# Fitting a minibinder to an RNA polymerase subunit

The site on this target, a DNA-directed RNA polymerase subunit from Pentapetalae, poses a mixed chemical problem. A helix lies beside a stretch of strand, presenting nonpolar side chains, hydroxyls, charges and backbone groups close together. A binder must fit this surface and make up for the water it displaces from polar atoms. The candidate is a helical minibinder of 65 residues.

Each effect comes from a computer's assessment of a predicted interface, so structures and outcomes alike are computed, not measured.

Target sequence: MLIQDMFFEVELQRNVKLHARNLNKNGLVSQTSILACLLKDLFKEKASEDHGYFLAVTSLRSIGKCDVIDESGNMVFTVVFTCRTFKPFKGEVLQGVVRYISQHGVFLRCGPVRNAFLSAWKMSNYQYIPGAKPVFISDELSKIEKDVVVCFLVLAVRWINASRDFEMLASVDADSLGPVSLPGSDELDL

Starting binder: MTDREILAFSMVMINLYMDIELNEINAEYFLKYSGLNKKELKKVVQLVKEEFGENEKLDEIEKQL

Predicted structure:
Amino acid sequence: MLIQDMFFEVELQRNVKLHARNLNKNGLVSQTSILACLLKDLFKEKASEDHGYFLAVTSLRSIGKCDVIDESGNMVFTVVFTCRTFKPFKGEVLQGVVRYISQHGVFLRCGPVRNAFLSAWKMSNYQYIPGAKPVFISDELSKIEKDVVVCFLVLAVRWINASRDFEMLASVDADSLGPVSLPGSDELDL
Amino acid sequence: MTDREILAFSMVMINLYMDIELNEINAEYFLKYSGLNKKELKKVVQLVKEEFGENEKLDEIEKQL
């Protein structure tokens, strides 16, 4: 349900460069070779501030004519395609998996977003218990520990240009938020 | 390629190349979310192998088909 609100389908255009080695046995460029190179380019780009994380190409709308750009016969195709993306938004309620716990809070992974932080200040009913397996325990004995799925509210989202990544600040300070299952339970589906 | 085949190709590529793999990624997952039958997904896996070579995860997915 809420996962659908963070997923988008957008039309994008990229110039895809192929080397002569990408030709098939017949000396032709296949659609799959173009798609593979496009995906490699998108994975290197990782994410866009405007669209979020690139997850999949969902269709190829057009493939423009090849331009040869250097003496080695490298080719450039203008490709118009649709892309499934994931972008986190302030005010959304998401589920994430606990990766790491410190006295200052909990680091969560939420799908492609690896940098979600749940501050101890946003777990007001929880107390930090240090040790080899640190945990936050609530007054009602609910536990936030490594590998537990946590339902949280997104307080803020920040784009980090240097790493091409998003950071989220999270909270469980509401009645319906907090751990939703036993350790090792399901992750957010993509 | 059909749109469903493009999507399946993209999903396989993402799981091979990005550190966002889901824990239970297998043939059943790709069949469910792509809408392809086993024969169609075998075709997509073979196309991925042709572009990127052999891979342990691709081999495991193929064995389940």

Each mutant is made from the running best, initially the starting binder, and compared with it. Target residues are always marked as such, and all others belong to the binder.

## Helix 1 and its surroundings

What's the verdict on Y29→I? Y29 sits in helix 2 and makes no consistent contact with the target.

Prediction: Neutral, with modelled binding about the same. Isoleucine finds no lasting partner either, which may be why losing the ring and hydroxyl matters little here. The starting binder remains the running best.

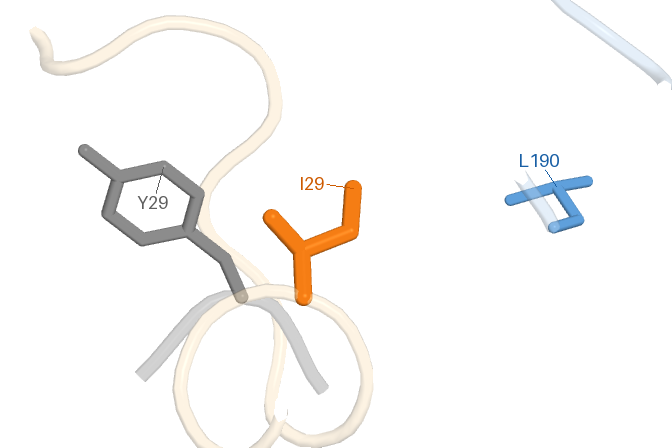
Y29→I is shown near target L190, with the old side chain gray, the new one orange and the target's residues blue. Throughout, dashed lines are the polar contacts of just the one model drawn; some don't hold up in repeat predictions, and the text doesn't count them.

How does I6→F/M13→V affect binding strength? Both positions are in helix 1, where I6 nestles among target L35, V57, S59 and L60, and M13 lies against target L39 and F43.

Prediction: Computed binding strength decreases, and the pair is dropped. The mutant cannot be placed reliably on the target. Phenylalanine may crowd its site, or valine may fall short of methionine's reach, but their effects cannot be separated.

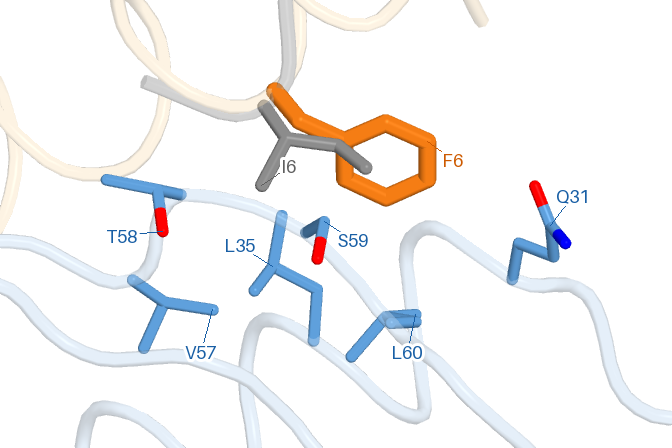
I6→F is shown with target Q31, L35, V57, S59 and L60.

What would you expect from S10→D/D19→P? S10, in helix 1, touches target L39, A56 and V57 and hydrogen bonds to the backbone of that valine. The backbone of loop residue D19 hydrogen bonds to target R114.

Prediction: Expect weaker binding, so neither substitution is kept. No dependable bound arrangement emerges. Aspartate may bury a charge where a neutral hydroxyl fits, while proline restricts the loop and removes a backbone NH. Either could contribute.

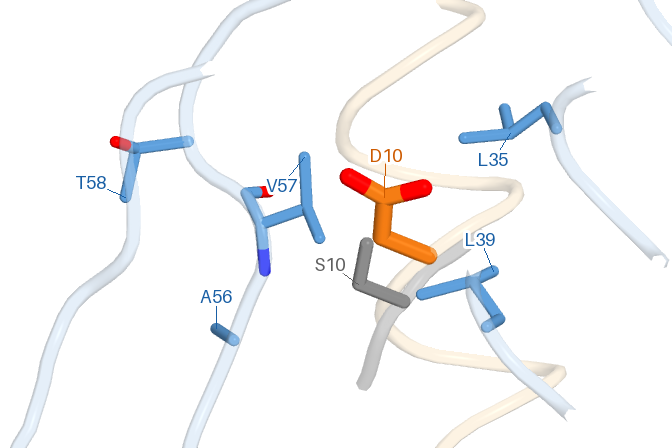
S10→D is shown with target L35, L39, A56, V57 and T58.

What's the verdict on I14→V/F52→K? I14, in helix 1, meets target F43, L55 and A56, while F52, in helix 3, rests against target A36 and K40.

Prediction: Neutral. Predicted binding is essentially unchanged, and the running best stays. V14 reaches only target F43, and K52 has no regular partner. Elsewhere, M1 adds contact with target Q31, M13 trades target F43 for target A36, and D19 loses its hydrogen bond. The lost contacts may be dispensable, or the gains may offset them.

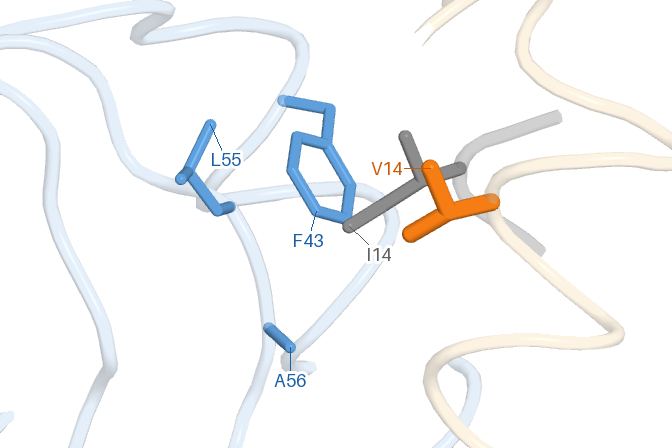
I14→V is shown with target F43, L55 and A56.

## Where helix 1 meets the target's strand

What is the impact of S10→Y/E21→N? S10 hydrogen bonds to the backbone of target V57, whereas loop residue E21 has no persistent contact.

Prediction: Modelled binding strength decreases, and the pair is set aside. The binder's placement is uncertain. Position 10 is the likelier cause because it lies in the interface, though this mutant alone cannot establish that.

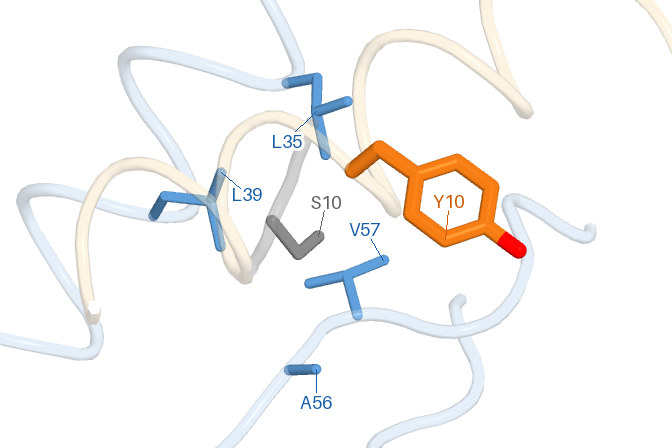
S10→Y is overlaid on the earlier design's pose, with target L35, L39, A56 and V57.

What would you expect from S10→Y alone? The small serine fits against target L39, A56 and V57.

Prediction: Expect weaker binding again, with no change to the running best. The bound geometry remains unresolved, but tyrosine is enough to cause a loss without E21→N. Its ring probably cannot fit the space or reproduce serine's hydrogen bond.

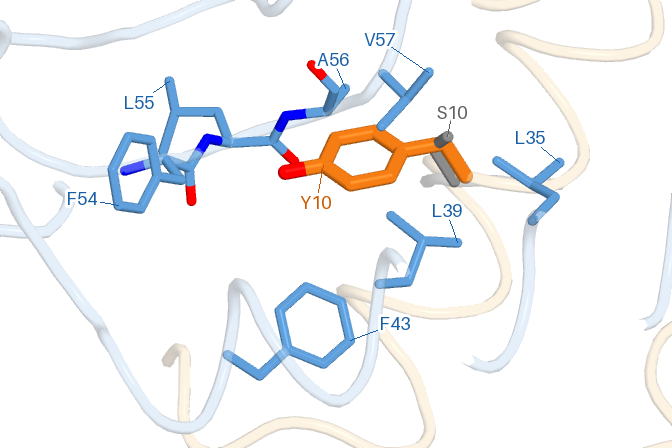
S10→Y alone is overlaid on the earlier design's pose, with target residues including L39, F43, A56 and V57.

What's the verdict on D3→L? D3 lies near the start of helix 1 and touches target S59.

Prediction: Unfavourable, with weaker predicted binding, so D3 stays. There is no trustworthy placement, and the original contact does not readily explain the loss. Aspartate may suit this polar edge or help stabilise the helix's first turn.

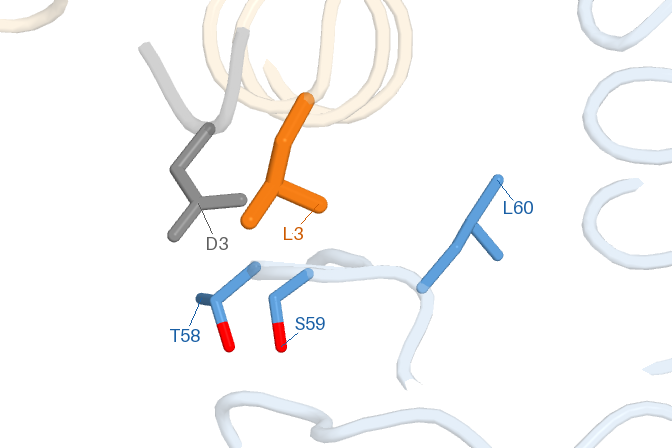
D3→L is overlaid on the earlier design's pose, with target T58, S59 and L60.

## The neighbouring helices and the end of helix 1

How does K32→R affect binding strength? K32, in helix 2, makes no sustained contact with the target.

Prediction: Computed binding strength increases, and this mutant becomes the running best. R32 keeps the positive charge and also lacks a steady partner, but the binder shifts. M13 gains target A36, and I14 and Y17 gain target L39. M13 and I14 lose target F43, and I14 also leaves target L55. The benefit seems indirect, and the contacts do not reveal how arginine produces it.

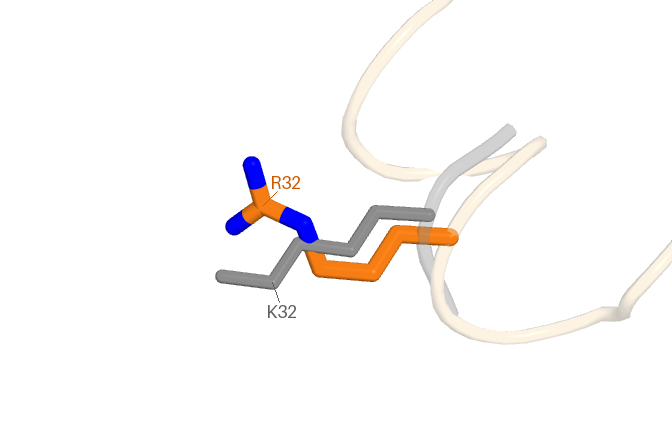
K32→R is shown with no target residue near enough to draw.

What would you expect from Y17→L/K49→R? Y17, at the end of helix 1, now lies against target L39, K40 and F43. K49, in helix 3, has no regular target contact.

Prediction: Expect much stronger binding, and both substitutions join K32→R in the running best. L17 touches target K40 and F43, while R49 finds no lasting partner. M13 gains target K40, I14 regains target F43, and Y33 loses target D189. The smaller leucine may let helix 1 settle more snugly, although a contribution from R49 cannot be excluded.

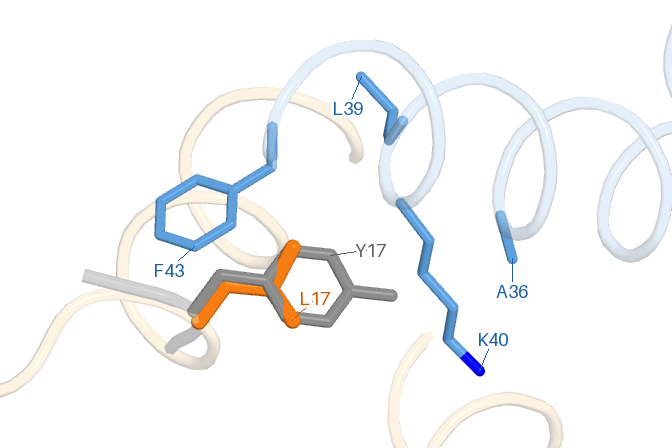
Y17→L is shown with target A36, L39, K40 and F43.

## The nonpolar face of helix 1

What's the verdict on I6→E? I6 sits between target L35 on the helix and target V57, S59 and L60 on the strand.

Prediction: Strongly unfavourable, with far weaker modelled binding, so I6 stays. The mutant has no well-defined position on the target. Glutamate probably pays heavily for shedding water among mostly nonpolar neighbours with no balancing charge.

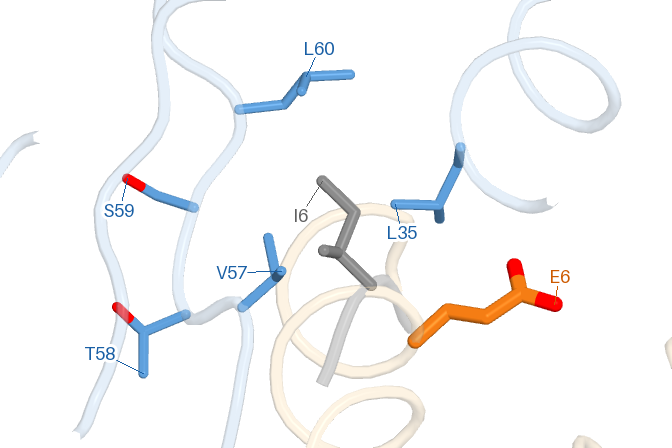
I6→E is shown with target L35, V57, T58, S59 and L60.

What is the impact of M13→Q? In the running best, M13 lies along target A36, L39 and K40.

Prediction: Computed binding strength falls sharply, and methionine is retained. New contacts cannot be assigned with confidence. Glutamine is similar in length, so the likely problem is its polar amide, poorly matched to a patch of hydrocarbon.

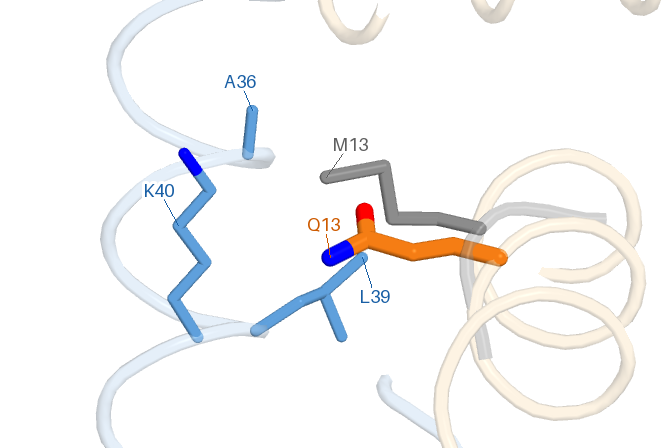
M13→Q is shown with target A36, L39 and K40.

What would you expect from F9→G? The F9 ring covers target T32, L35, A36 and L39.

Prediction: Expect far weaker binding, so F9 is kept. No convincing complex is modelled. Glycine removes the whole side chain and makes the backbone more flexible, probably costing both packing and helix stability.

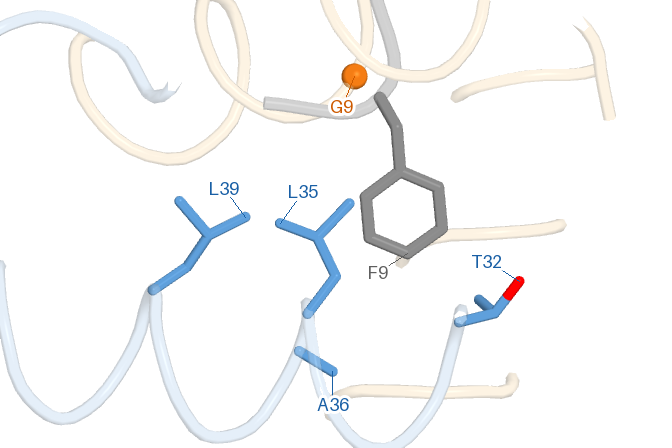
F9→G is shown with target T32, L35, A36 and L39.

What's the verdict on L17→E/I61→L? L17 contacts target K40 and F43, while I61, in helix 4, has no consistent target partner.

Prediction: Strongly unfavourable, with much weaker predicted binding, and the pair is discarded. E17 keeps target F43 but loses target K40 despite their opposite charges. I14 also loses target F43, and L61 makes no stable contact. A charge beside the aromatic ring is a plausible cause, though position 61 could affect the binder's fold.

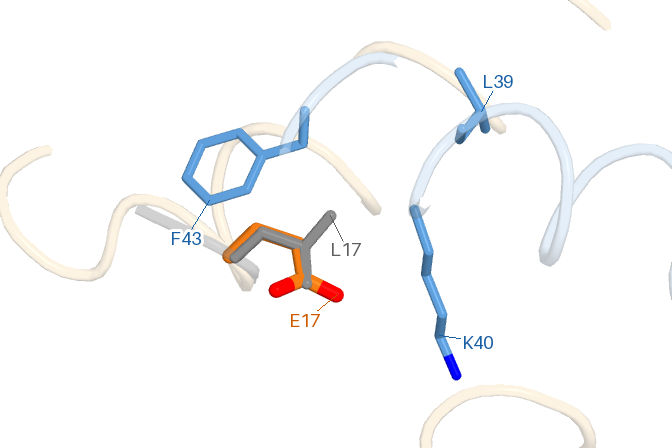
L17→E is shown with target L39, K40 and F43.

How does F9→V/S10→Y affect binding strength? F9 spans target T32, L35, A36 and L39, and S10 hydrogen bonds to the backbone of target V57.

Prediction: Modelled binding strength drops steeply, and the running best stands. How this mutant would sit is unclear. S10→Y is already unfavourable alone in the starting binder, and valine probably covers less of the target helix, but its share of the loss is unknown.

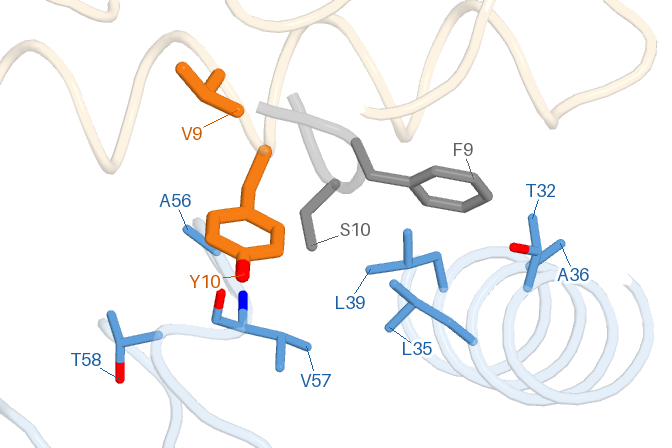
F9→V/S10→Y is shown with target T32, L35, A36, L39, A56 and V57.

## The patches around target T32 and F43

What would you expect from E51→R? E51, in helix 3, hydrogen bonds to target T32 and S33 and also touches target A36.

Prediction: Expect much weaker binding, so glutamate stays. The mutant's contacts are too uncertain to describe. Arginine is longer, oppositely charged and a hydrogen bond donor, so it probably cannot replace the bonds that a carboxylate accepts.

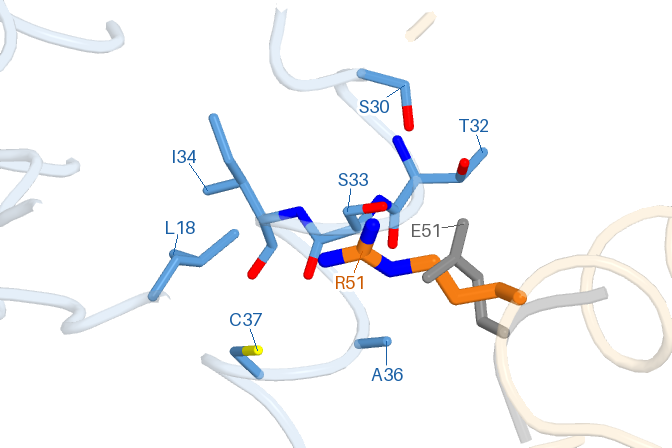
E51→R is overlaid on the earlier design's pose, with target residues including S30, T32, S33 and A36.

What's the verdict on I14→Y? In the running best, I14 touches target L39 and F43 from helix 1.

Prediction: Favourable. Modelled binding improves, and the mutant becomes the running best. Y14 meets target F43, L55 and L190, giving up target L39. M11 also gains target L190, while S10 loses its packing against target V57 but keeps the hydrogen bond. Valine is tolerated here in an earlier pair, so the position seems accommodating, and tyrosine may help by reaching more nonpolar surface.

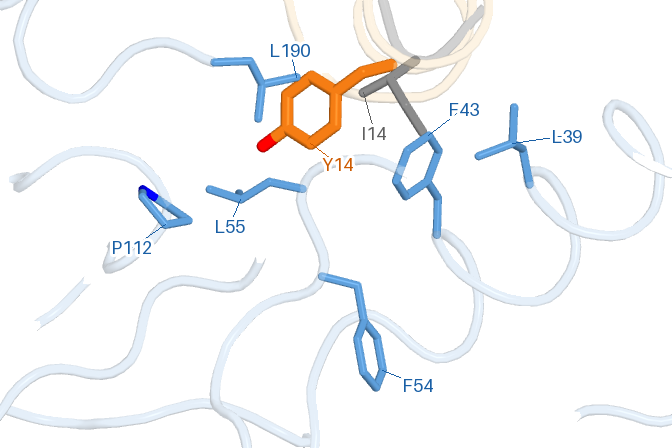
I14→Y is shown with target L39, F43, F54, L55, P112 and L190.

## The interface as a whole

The best design overall carries I14→Y/Y17→L/K32→R/K49→R. Its interface is modelled confidently, and its predicted binding is far stronger than that of the starting binder.

Final binder: MTDREILAFSMVMYNLLMDIELNEINAEYFLRYSGLNKKELKKVVQLVREEFGENEKLDEIEKQL

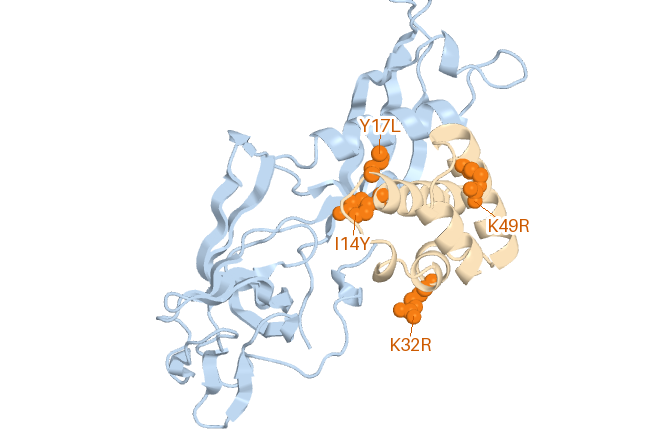
The final complex shows the target in pale blue and the binder in pale orange, with side chains that differ from the start as orange spheres.

The predictions favour a largely nonpolar face on helix 1, laid across target L35, L39 and F43. That means an aliphatic side chain at position 6, a broad ring at 9, a flexible nonpolar chain at 13 and tyrosine at 14. Leucine is favoured at 17, though only tested together with R49. Arginine at 32 appears to help indirectly.

Polar contacts complete the fit. The predictions favour a small hydroxyl at position 10 for the backbone of target V57, a carboxylate at 51 for target T32 and S33, and aspartate at 3 beside target S59. Y29 hydrogen bonds to target D186 in the final model, but the value of that bond is untested.

By the same predictions, avoid a negative charge at position 6, a polar amide at 13, removal of the side chain at 9, a bulky ring at 10, leucine at 3 and charge reversal at 51. Acidic residues at 10 and 17 also look unfavourable, on the weaker evidence of paired substitutions.